# Mutating a minibinder against a MarR-type helix-turn-helix protein

The target is an HTH marR-type domain-containing protein from Actinomycetes.

Target sequence: MAPSSWGRESFLPGEEVRGAAARVCHGGRVPVMRHSPRLPPDLPAAVEASAEALIVLWGRAQEALGTHASAPQLRVLLIVARAGPLTINGLAEHLGAIPSSTSRLCDRLEAAGLLVRSTGEHDRREVSVSLTTAGGNLLAELGRRRRDDLAAILARMTPTSQAALLEGLTAFRAAAEDAGEYNELLA

Starting binder sequence: DLDEAFKLFKEVMNVDDDDEDLEFVEKIFEQFLEFQKEHGGGGNIKDMRKAMRLFKFRYLNNV

Structure prediction before any mutation:
Amino acid sequence: MAPSSWGRESFLPGEEVRGAAARVCHGGRVPVMRHSPRLPPDLPAAVEASAEALIVLWGRAQEALGTHASAPQLRVLLIVARAGPLTINGLAEHLGAIPSSTSRLCDRLEAAGLLVRSTGEHDRREVSVSLTTAGGNLLAELGRRRRDDLAAILARMTPTSQAALLEGLTAFRAAAEDAGEYNELLA
Amino acid sequence: DLDEAFKLFKEVMNVDDDDEDLEFVEKIFEQFLEFQKEHGGGGNIKDMRKAMRLFKFRYLNNV
Repeated sequence: MAPSSWGRESFLPGEEVRGAAARVCHGGRVPVMRHSPRLPPDLPAAVEASAEALIVLWGRAQEALGTHASAPQLRVLLIVARAGPLTINGLAEHLGAIPSSTSRLCDRLEAAGLLVRSTGEHDRREVSVSLTTAGGNLLAELGRRRRDDLAAILARMTPTSQAALLEGLTAFRAAAEDAGEYNELLA
Repeated sequence: DLDEAFKLFKEVMNVDDDDEDLEFVEKIFEQFLEFQKEHGGGGNIKDMRKAMRLFKFRYLNNV
């Protein structure tokens, strides 16, 4: 999965029209506050509405693959792609599920040709699941569809707007990482 | 109505009537209901599709 891991609502950086700059104070009274923490009242709603297009676009690529896999099946493929081969117990831990349910889900994916189970050549008690070539191709198609969808929309924007979007998303990611929330969303 | 919500959830998660997935999907639906409680879920079916799409997005991208 490409870095679909940011929380993408809420950013229109650079829209600072008032607030903190109006406060310049010295002396024993009070000061300048560093910056007003307040946002323009309608900014979060406007960002939510604007970000909805990106969320829908991101979900469209996943929904297209859903005609071939359910969301639980796709999640298994994504986990294995990220973590590499996993035992059933390891995968169950990633899923928050019990091993028997996880094993049945893997059975269906194996029957579909997207996962394969194997034992270690020197330790047959260790069974792990990994992606087949077909499983990897399915995930590569997801990435390709997502990039194509983005490209189609970006091409309708001015170069200035393209740069502003990237700058805003980059700043959002950095802010989320500073708050510790980005890594939780990735995990 | 929970039955109606679950039918919608299966649609959003692209889950057919595969017998062996149903128990697993029911567990995921319980996770969605917990997510909904923690985030002030609106309770109306009309708003529920949006919440389910947000849950699905997190579910698939939080791997």

All structures here are computed, and each change in binding reflects a model's prediction for that variant rather than a measurement.

## Helices 2 and 3 of the binder

The first variant changes the binder's H to R at position 39, in helix 2, and N to L at position 61, in helix 3. H39 has no stable partner, and N61 only grazes target W58. Predicted affinity is higher, and both mutations are carried forward. The binder shifts, bringing L61 against target L186, while R39 remains free. A new hydrophobic contact is the likely benefit, though the mutations are not tested separately.

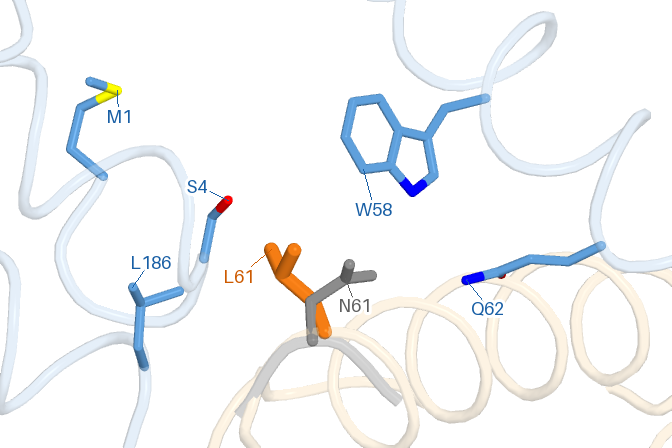
N to L at position 61 near target W58, Q62 and L186, with the old side chain gray, the new one orange and target residues blue. Throughout, dashed lines are the polar contacts of just the one model drawn; the description keeps to bonds found in a majority of the models.

Two mutations follow: I to E at position 28 and Y to F at position 59. I28, in helix 2, rests on target P72, and Y59, in helix 3, lies against target A71, P72 and R75. The variant ranks lower and is dropped. In a shifted pose, F59 keeps the tyrosine's contacts, but E28 loses P72, suggesting that a carboxylate is a poor cover for the proline ring.

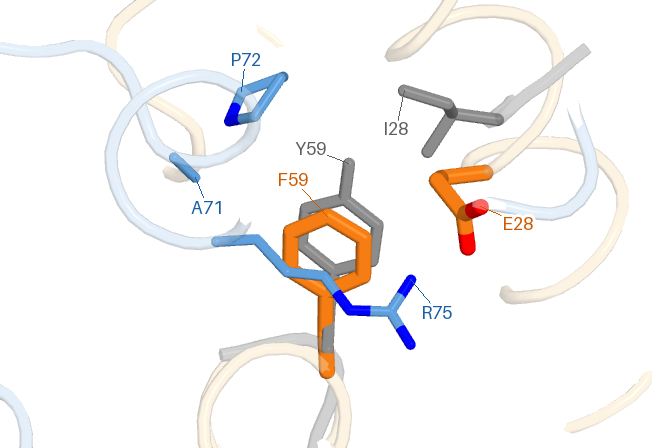
Y to F at position 59 and I to E at position 28, with target A71, P72 and R75.

The next variant combines D to G at position 18, E to N at position 20, F to L at position 24 and L to M at position 60. In the loop before helix 2, D18 brushes target R108 and E20 hydrogen-bonds to target S70 and Q73. F24 covers target P72, A97, S101 and L105, while L60 sits among target Q62, A71, L74, R75 and L78. Predicted binding is reduced. G18 touches nothing, N20 moves to R108, M60 trades L78 for W58, and L24 scarcely reaches the patch. Losing the ring and the hydrogen bonds could both contribute.

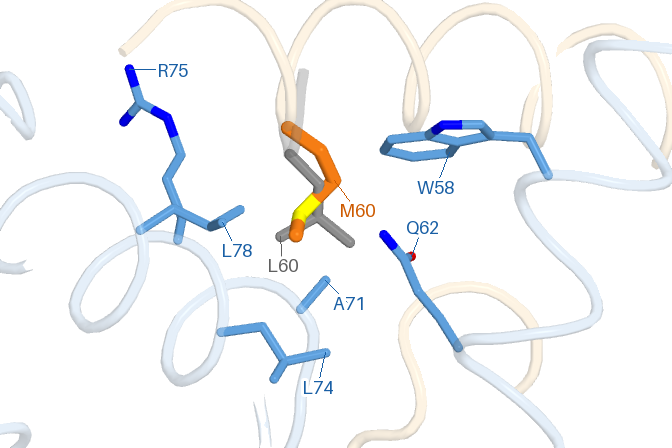
L to M at position 60, with target W58, Q62, A71, L74, R75 and L78.

Helix 3 then receives L to F at position 60 and L to T at position 61, replacing the leucines that meet the target around L74 and at L186. Predicted affinity is far lower, and the model cannot place the binder reliably. Added bulk at 60 or lost hydrophobic surface at 61 might be responsible.

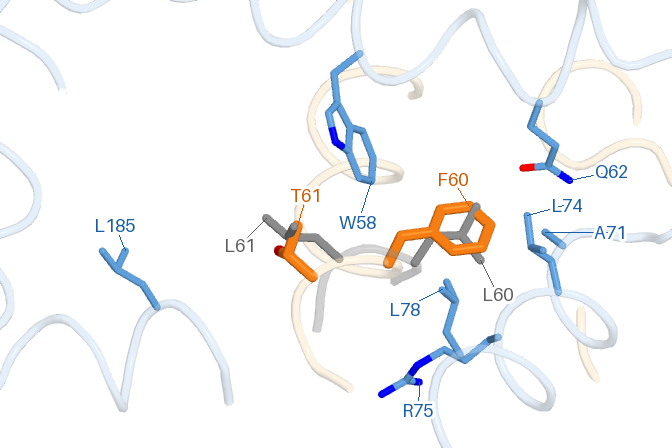
L to F at position 60 and L to T at position 61, with target W58, L74, R75, L78 and L185.

## Position 58 and the region around the acidic loop

R58, in binder helix 3, lightly touches target L185 and A187. With R to H at position 58, predicted binding is essentially unchanged, and the best design so far stands. H58 finds no lasting partner, so the arginine's contacts probably matter little.

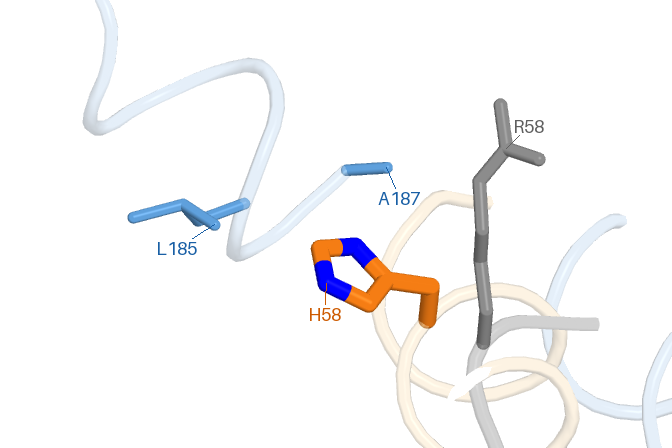
R to H at position 58, with target L185 and A187.

Helix 2 takes F to R at position 24, where the ring covers the patch between target P72 and L105, and E to D at position 38, which has no steady contact. This variant ranks far lower. The pose moves, and R24 hydrogen-bonds to target S101 and touches L105 but leaves P72 and A97. D38 stays unengaged, so the likelier cause is a charge on a largely nonpolar surface.

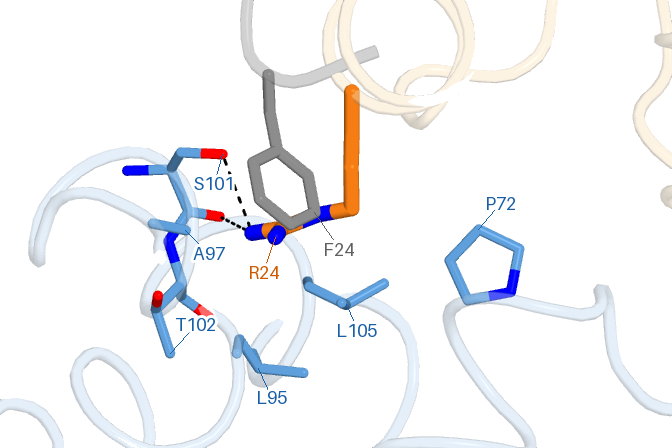
F to R at position 24, with target P72, A97, S101 and L105.

The mutation D to E at position 19 lengthens a loop residue that meets target R108 through packing, a backbone hydrogen bond and a salt bridge. Predicted affinity holds level, and the mutation is not kept. E19 loses only the salt bridge, which therefore seems dispensable.

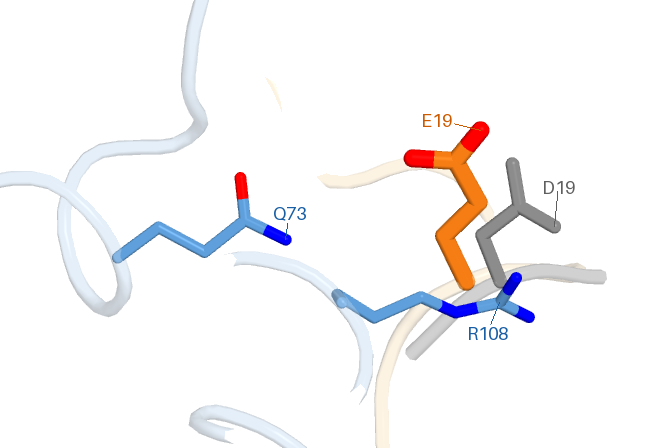
D to E at position 19, with target Q73 and R108.

Another variant joins N to D at position 14, D to F at position 18, D to E at position 21 and R to M at position 58. N14 hydrogen-bonds to the target backbone at G66 and A69, D21 engages target S101 and R104, and D18 and R58 make only glancing contacts. The ranking is about the same, so none is adopted. D14 merely rests on G66, F18 leans on R108, E21 turns to S70, Q73 and L105, and M58 is free. With binder E23 now pairing with R104, gains and losses may cancel.

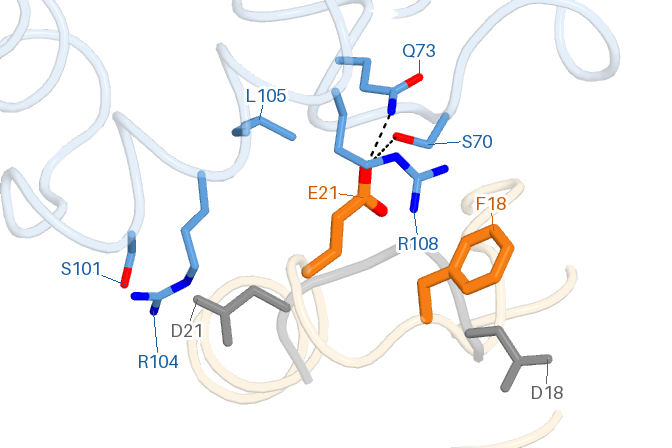
D to E at position 21 and D to F at position 18, with target S70, Q73, R104, L105 and R108.

R to P at position 58 again removes the light touch on target L185 and A187. Predicted binding is unchanged, and R58 stays. P58 contacts nothing, and the binder shifts, with R39 gaining a salt bridge to target E52 as V63 leaves target R75. Even proline is tolerated, perhaps because the helix is near its end.

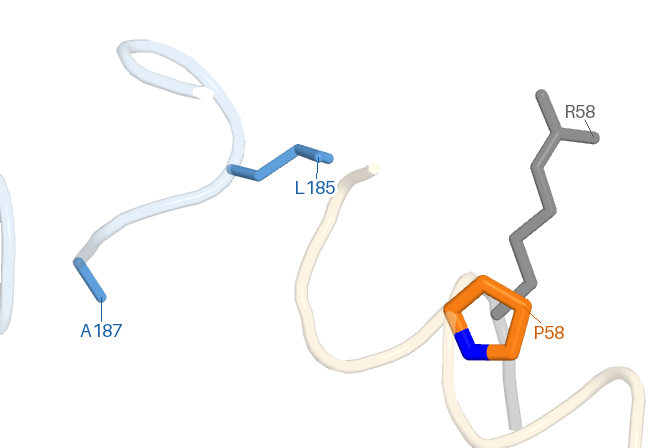
R to P at position 58, with target L185 and A187.

The pair K to R at position 37 and R to K at position 53 alters helical residues that lack steady target contacts. The variant ranks level with the best design so far and is set aside. R37 remains free and K53 just reaches target E63, consistent with peripheral swaps that preserve charge.

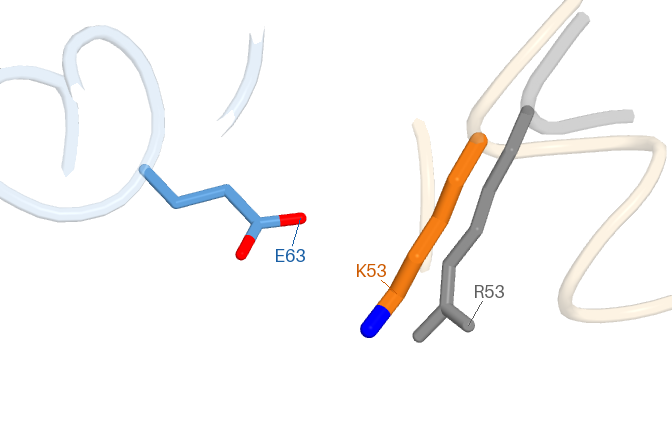
R to K at position 53, with target E63.

## The side chains around target P72

F to Y at position 24 adds a hydroxyl to the ring lying on target P72, A97, S101 and L105. Predicted binding is improved, and this becomes the best design so far. Y24 still covers A97, S101 and L105 and now hydrogen-bonds to the backbone of target L95. Tyrosine probably suits the site because it reaches a polar partner while retaining the flat surface that leucine and arginine lack.

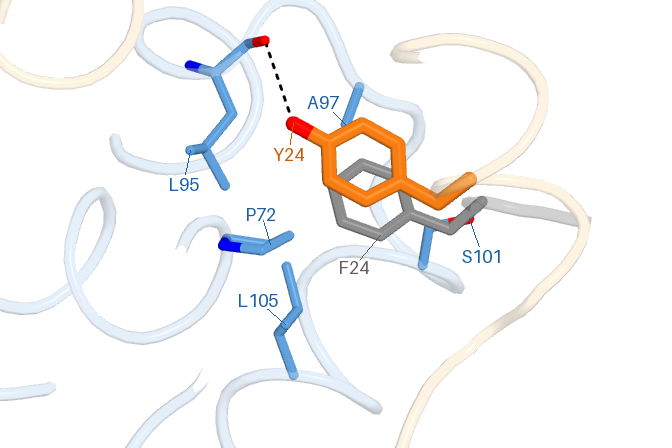
F to Y at position 24, with target P72, L95, A97, S101 and L105.

Next door, E to D at position 23 shortens a side chain with no stable partner. The ranking barely moves, and E23 is retained. D23 is equally unengaged, which likely explains the indifference.

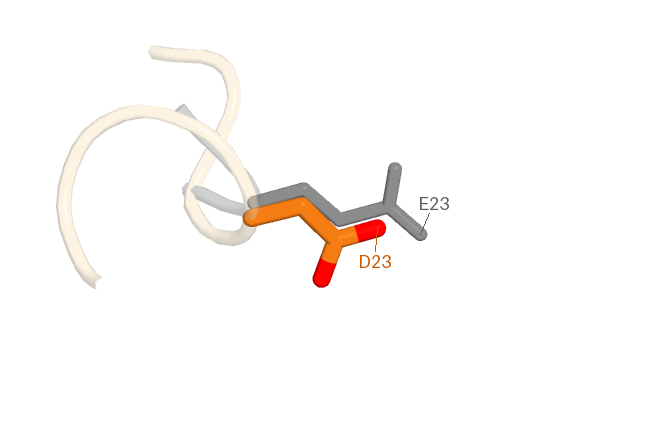
E to D at position 23, with no target residue near enough to draw.

Y to Q at position 59 removes the ring that lies against target A71, P72 and R75, at a residue that also makes a backbone hydrogen bond to R75. Predicted affinity is much lower, and no trustworthy pose emerges. Since this mutation stands alone, the tyrosine evidently matters, probably because a flexible amide cannot replace its broad packing surface.

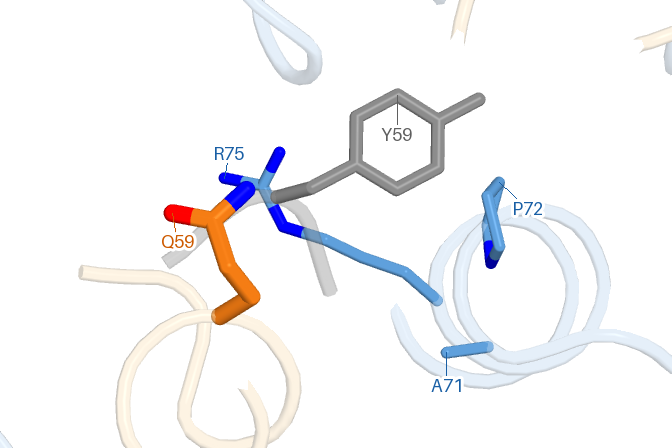
Y to Q at position 59, with target A71, P72 and R75.

The following variant pairs N to S at position 14, which bonds to the target backbone at G66 and A69, with Y to D at position 59, on the A71, P72 and R75 surface. It ranks far lower, without a dependable pose. Losing the ring could be sufficient, leaving the effect of S14 unknown.

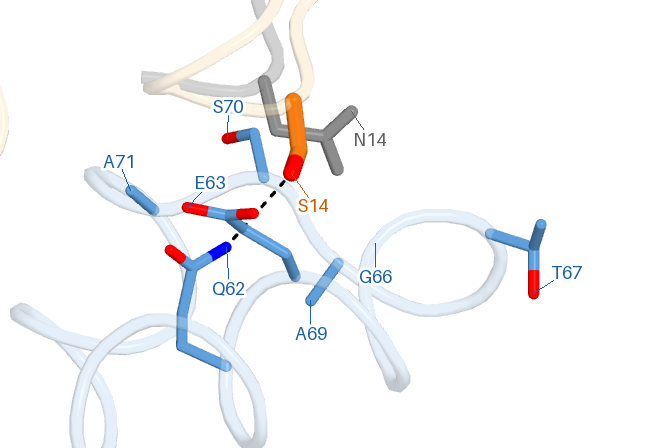
N to S at position 14, with target G66, T67, A69, S70 and A71.

## The loops and the end of helix 3

D to E at position 19 returns, now in the Y24 background, where D19 has only a backbone hydrogen bond to target R108. Predicted binding is unchanged, and D19 remains. E19 keeps the bond and adds packing on R108, possibly offset by small losses such as binder V15 leaving target P72.

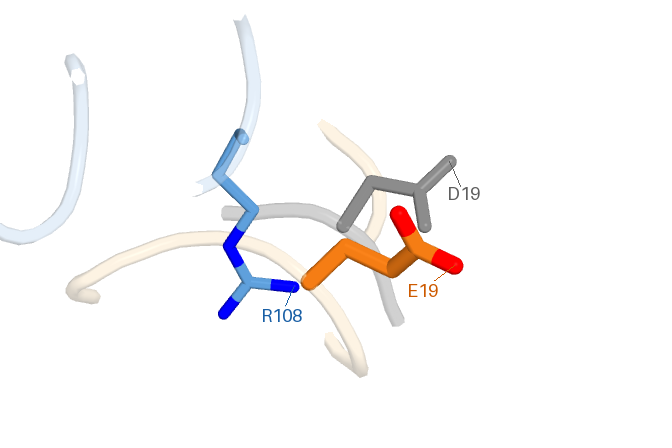
D to E at position 19, with target R108.

A broader variant makes E to R at position 20, K to E at position 56, L to K at position 60 and N to Q at position 62. E20 bonds to target S70 and Q73, and K56 skims target Q62 and A71. L60 nestles among target W58, A71, L74, R75 and L78, and N62 meets target R75, L186 and A187. Predicted affinity falls sharply, and the binder's placement is uncertain. A lysine in the hydrophobic site beside R75 is a plausible cause, but either charge reversal could contribute.

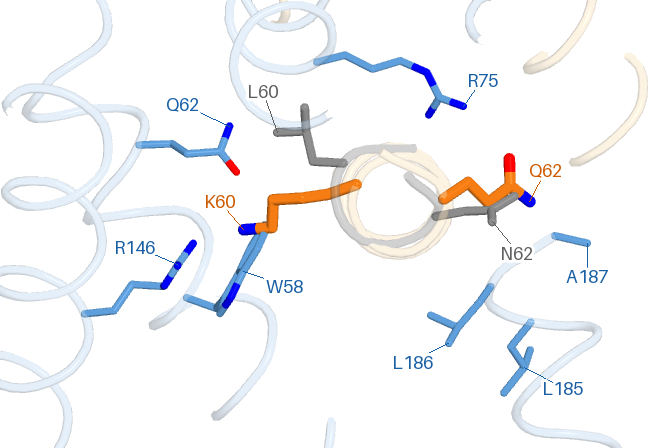
L to K at position 60 and N to Q at position 62, overlaid on the earlier design's pose, with target W58, Q62, R75, L186 and A187.

The loops next receive D to E at position 19, D to Y at position 21, G to V at position 41 and G to P at position 42. D19 bonds to target R108, D21 to target S101 and R104, and neither glycine has a steady contact. The variant ranks higher, and all four mutations are kept. In the shifted pose, Y21 spreads over target P72, S101 and L105 and hydrogen-bonds to S70, while E19 forms a salt bridge with R108. Binder E23 gains target I98 and S101, and V41 and P42 remain free. The added ring is an appealing explanation, since E19 alone is neutral, but a stiffer glycine loop could also help.

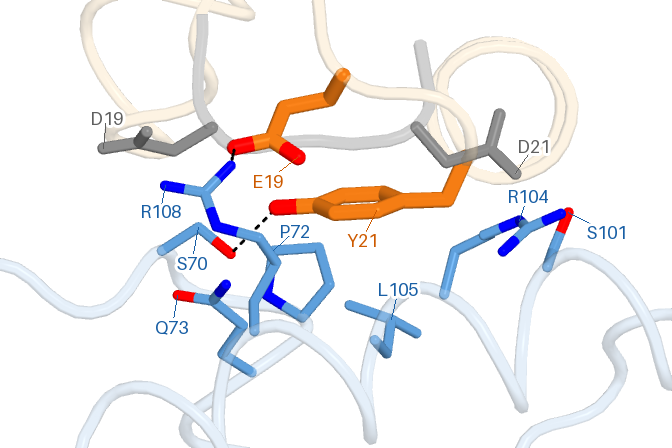
D to Y at position 21 and D to E at position 19, with target S70, P72, S101, L105 and R108.

A further variant combines N to D at position 14, K to E at position 27, Y to L at position 59 and L to F at position 60. N14 now bonds to the target backbone at H68 and A69, and K27 grazes target G96 and I98. Y59 and L60 both flank target A71 and R75. Predicted binding is reduced, and the mutations are discarded. D14 exchanges its hydrogen bonds for packing on G66 and S70, and E27 stays marginal. F60 fits, adding W58 and L78, but L59 retains only the backbone bond to R75. The missing ring at 59 is again the leading suspect.

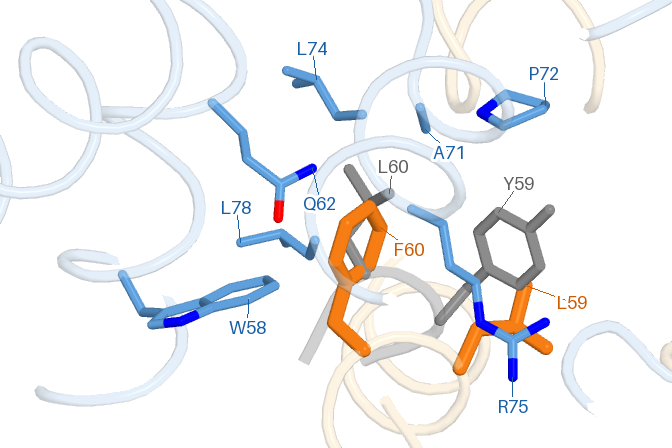
L to F at position 60 and Y to L at position 59, with target W58, A71, P72, L74, R75 and L78.

## The assembled interface

The best design overall carries E19, Y21, Y24, R39, V41, P42 and L61. It ranks far above the starting binder, and its interface is predicted with confidence.

Final binder sequence: DLDEAFKLFKEVMNVDDDEEYLEYVEKIFEQFLEFQKERGVPGNIKDMRKAMRLFKFRYLLNV

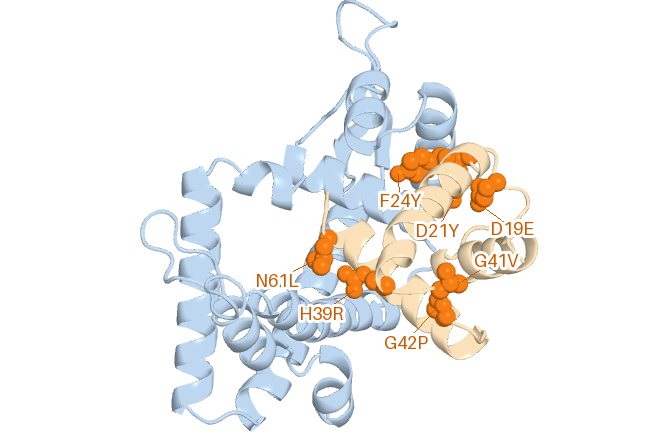
The whole final complex, with the target pale blue, the binder pale orange and side chains that differ from the start as orange spheres.

The predictions favor aromatic side chains around target P72. The clearest single-mutation evidence supports tyrosine at binder position 59, against target A71, P72 and R75, and at position 24, where it covers target A97 and L105 and bonds to the L95 backbone. Y21 extends this surface, although its contribution is not isolated.

The favored design also has leucines at 60, beside target L74 and R75, and at 61, which finally rests on target I55 and W58. Binder M13 and N14 hydrogen-bond to the target backbone between H68 and A71. Complementary charges line the edges, with binder E19, E20 and R39 meeting target R108, R104 and E48. Position 58 tolerates varied side chains, and conservative swaps at 19, 23, 37 and 53 change little.

The main thing to avoid is losing the ring at 24 or 59. Charged residues at 24, 28, 59 or 60 also appear only in lower-ranking variants, always alongside other mutations, which suggests keeping charge at the rim of this interface.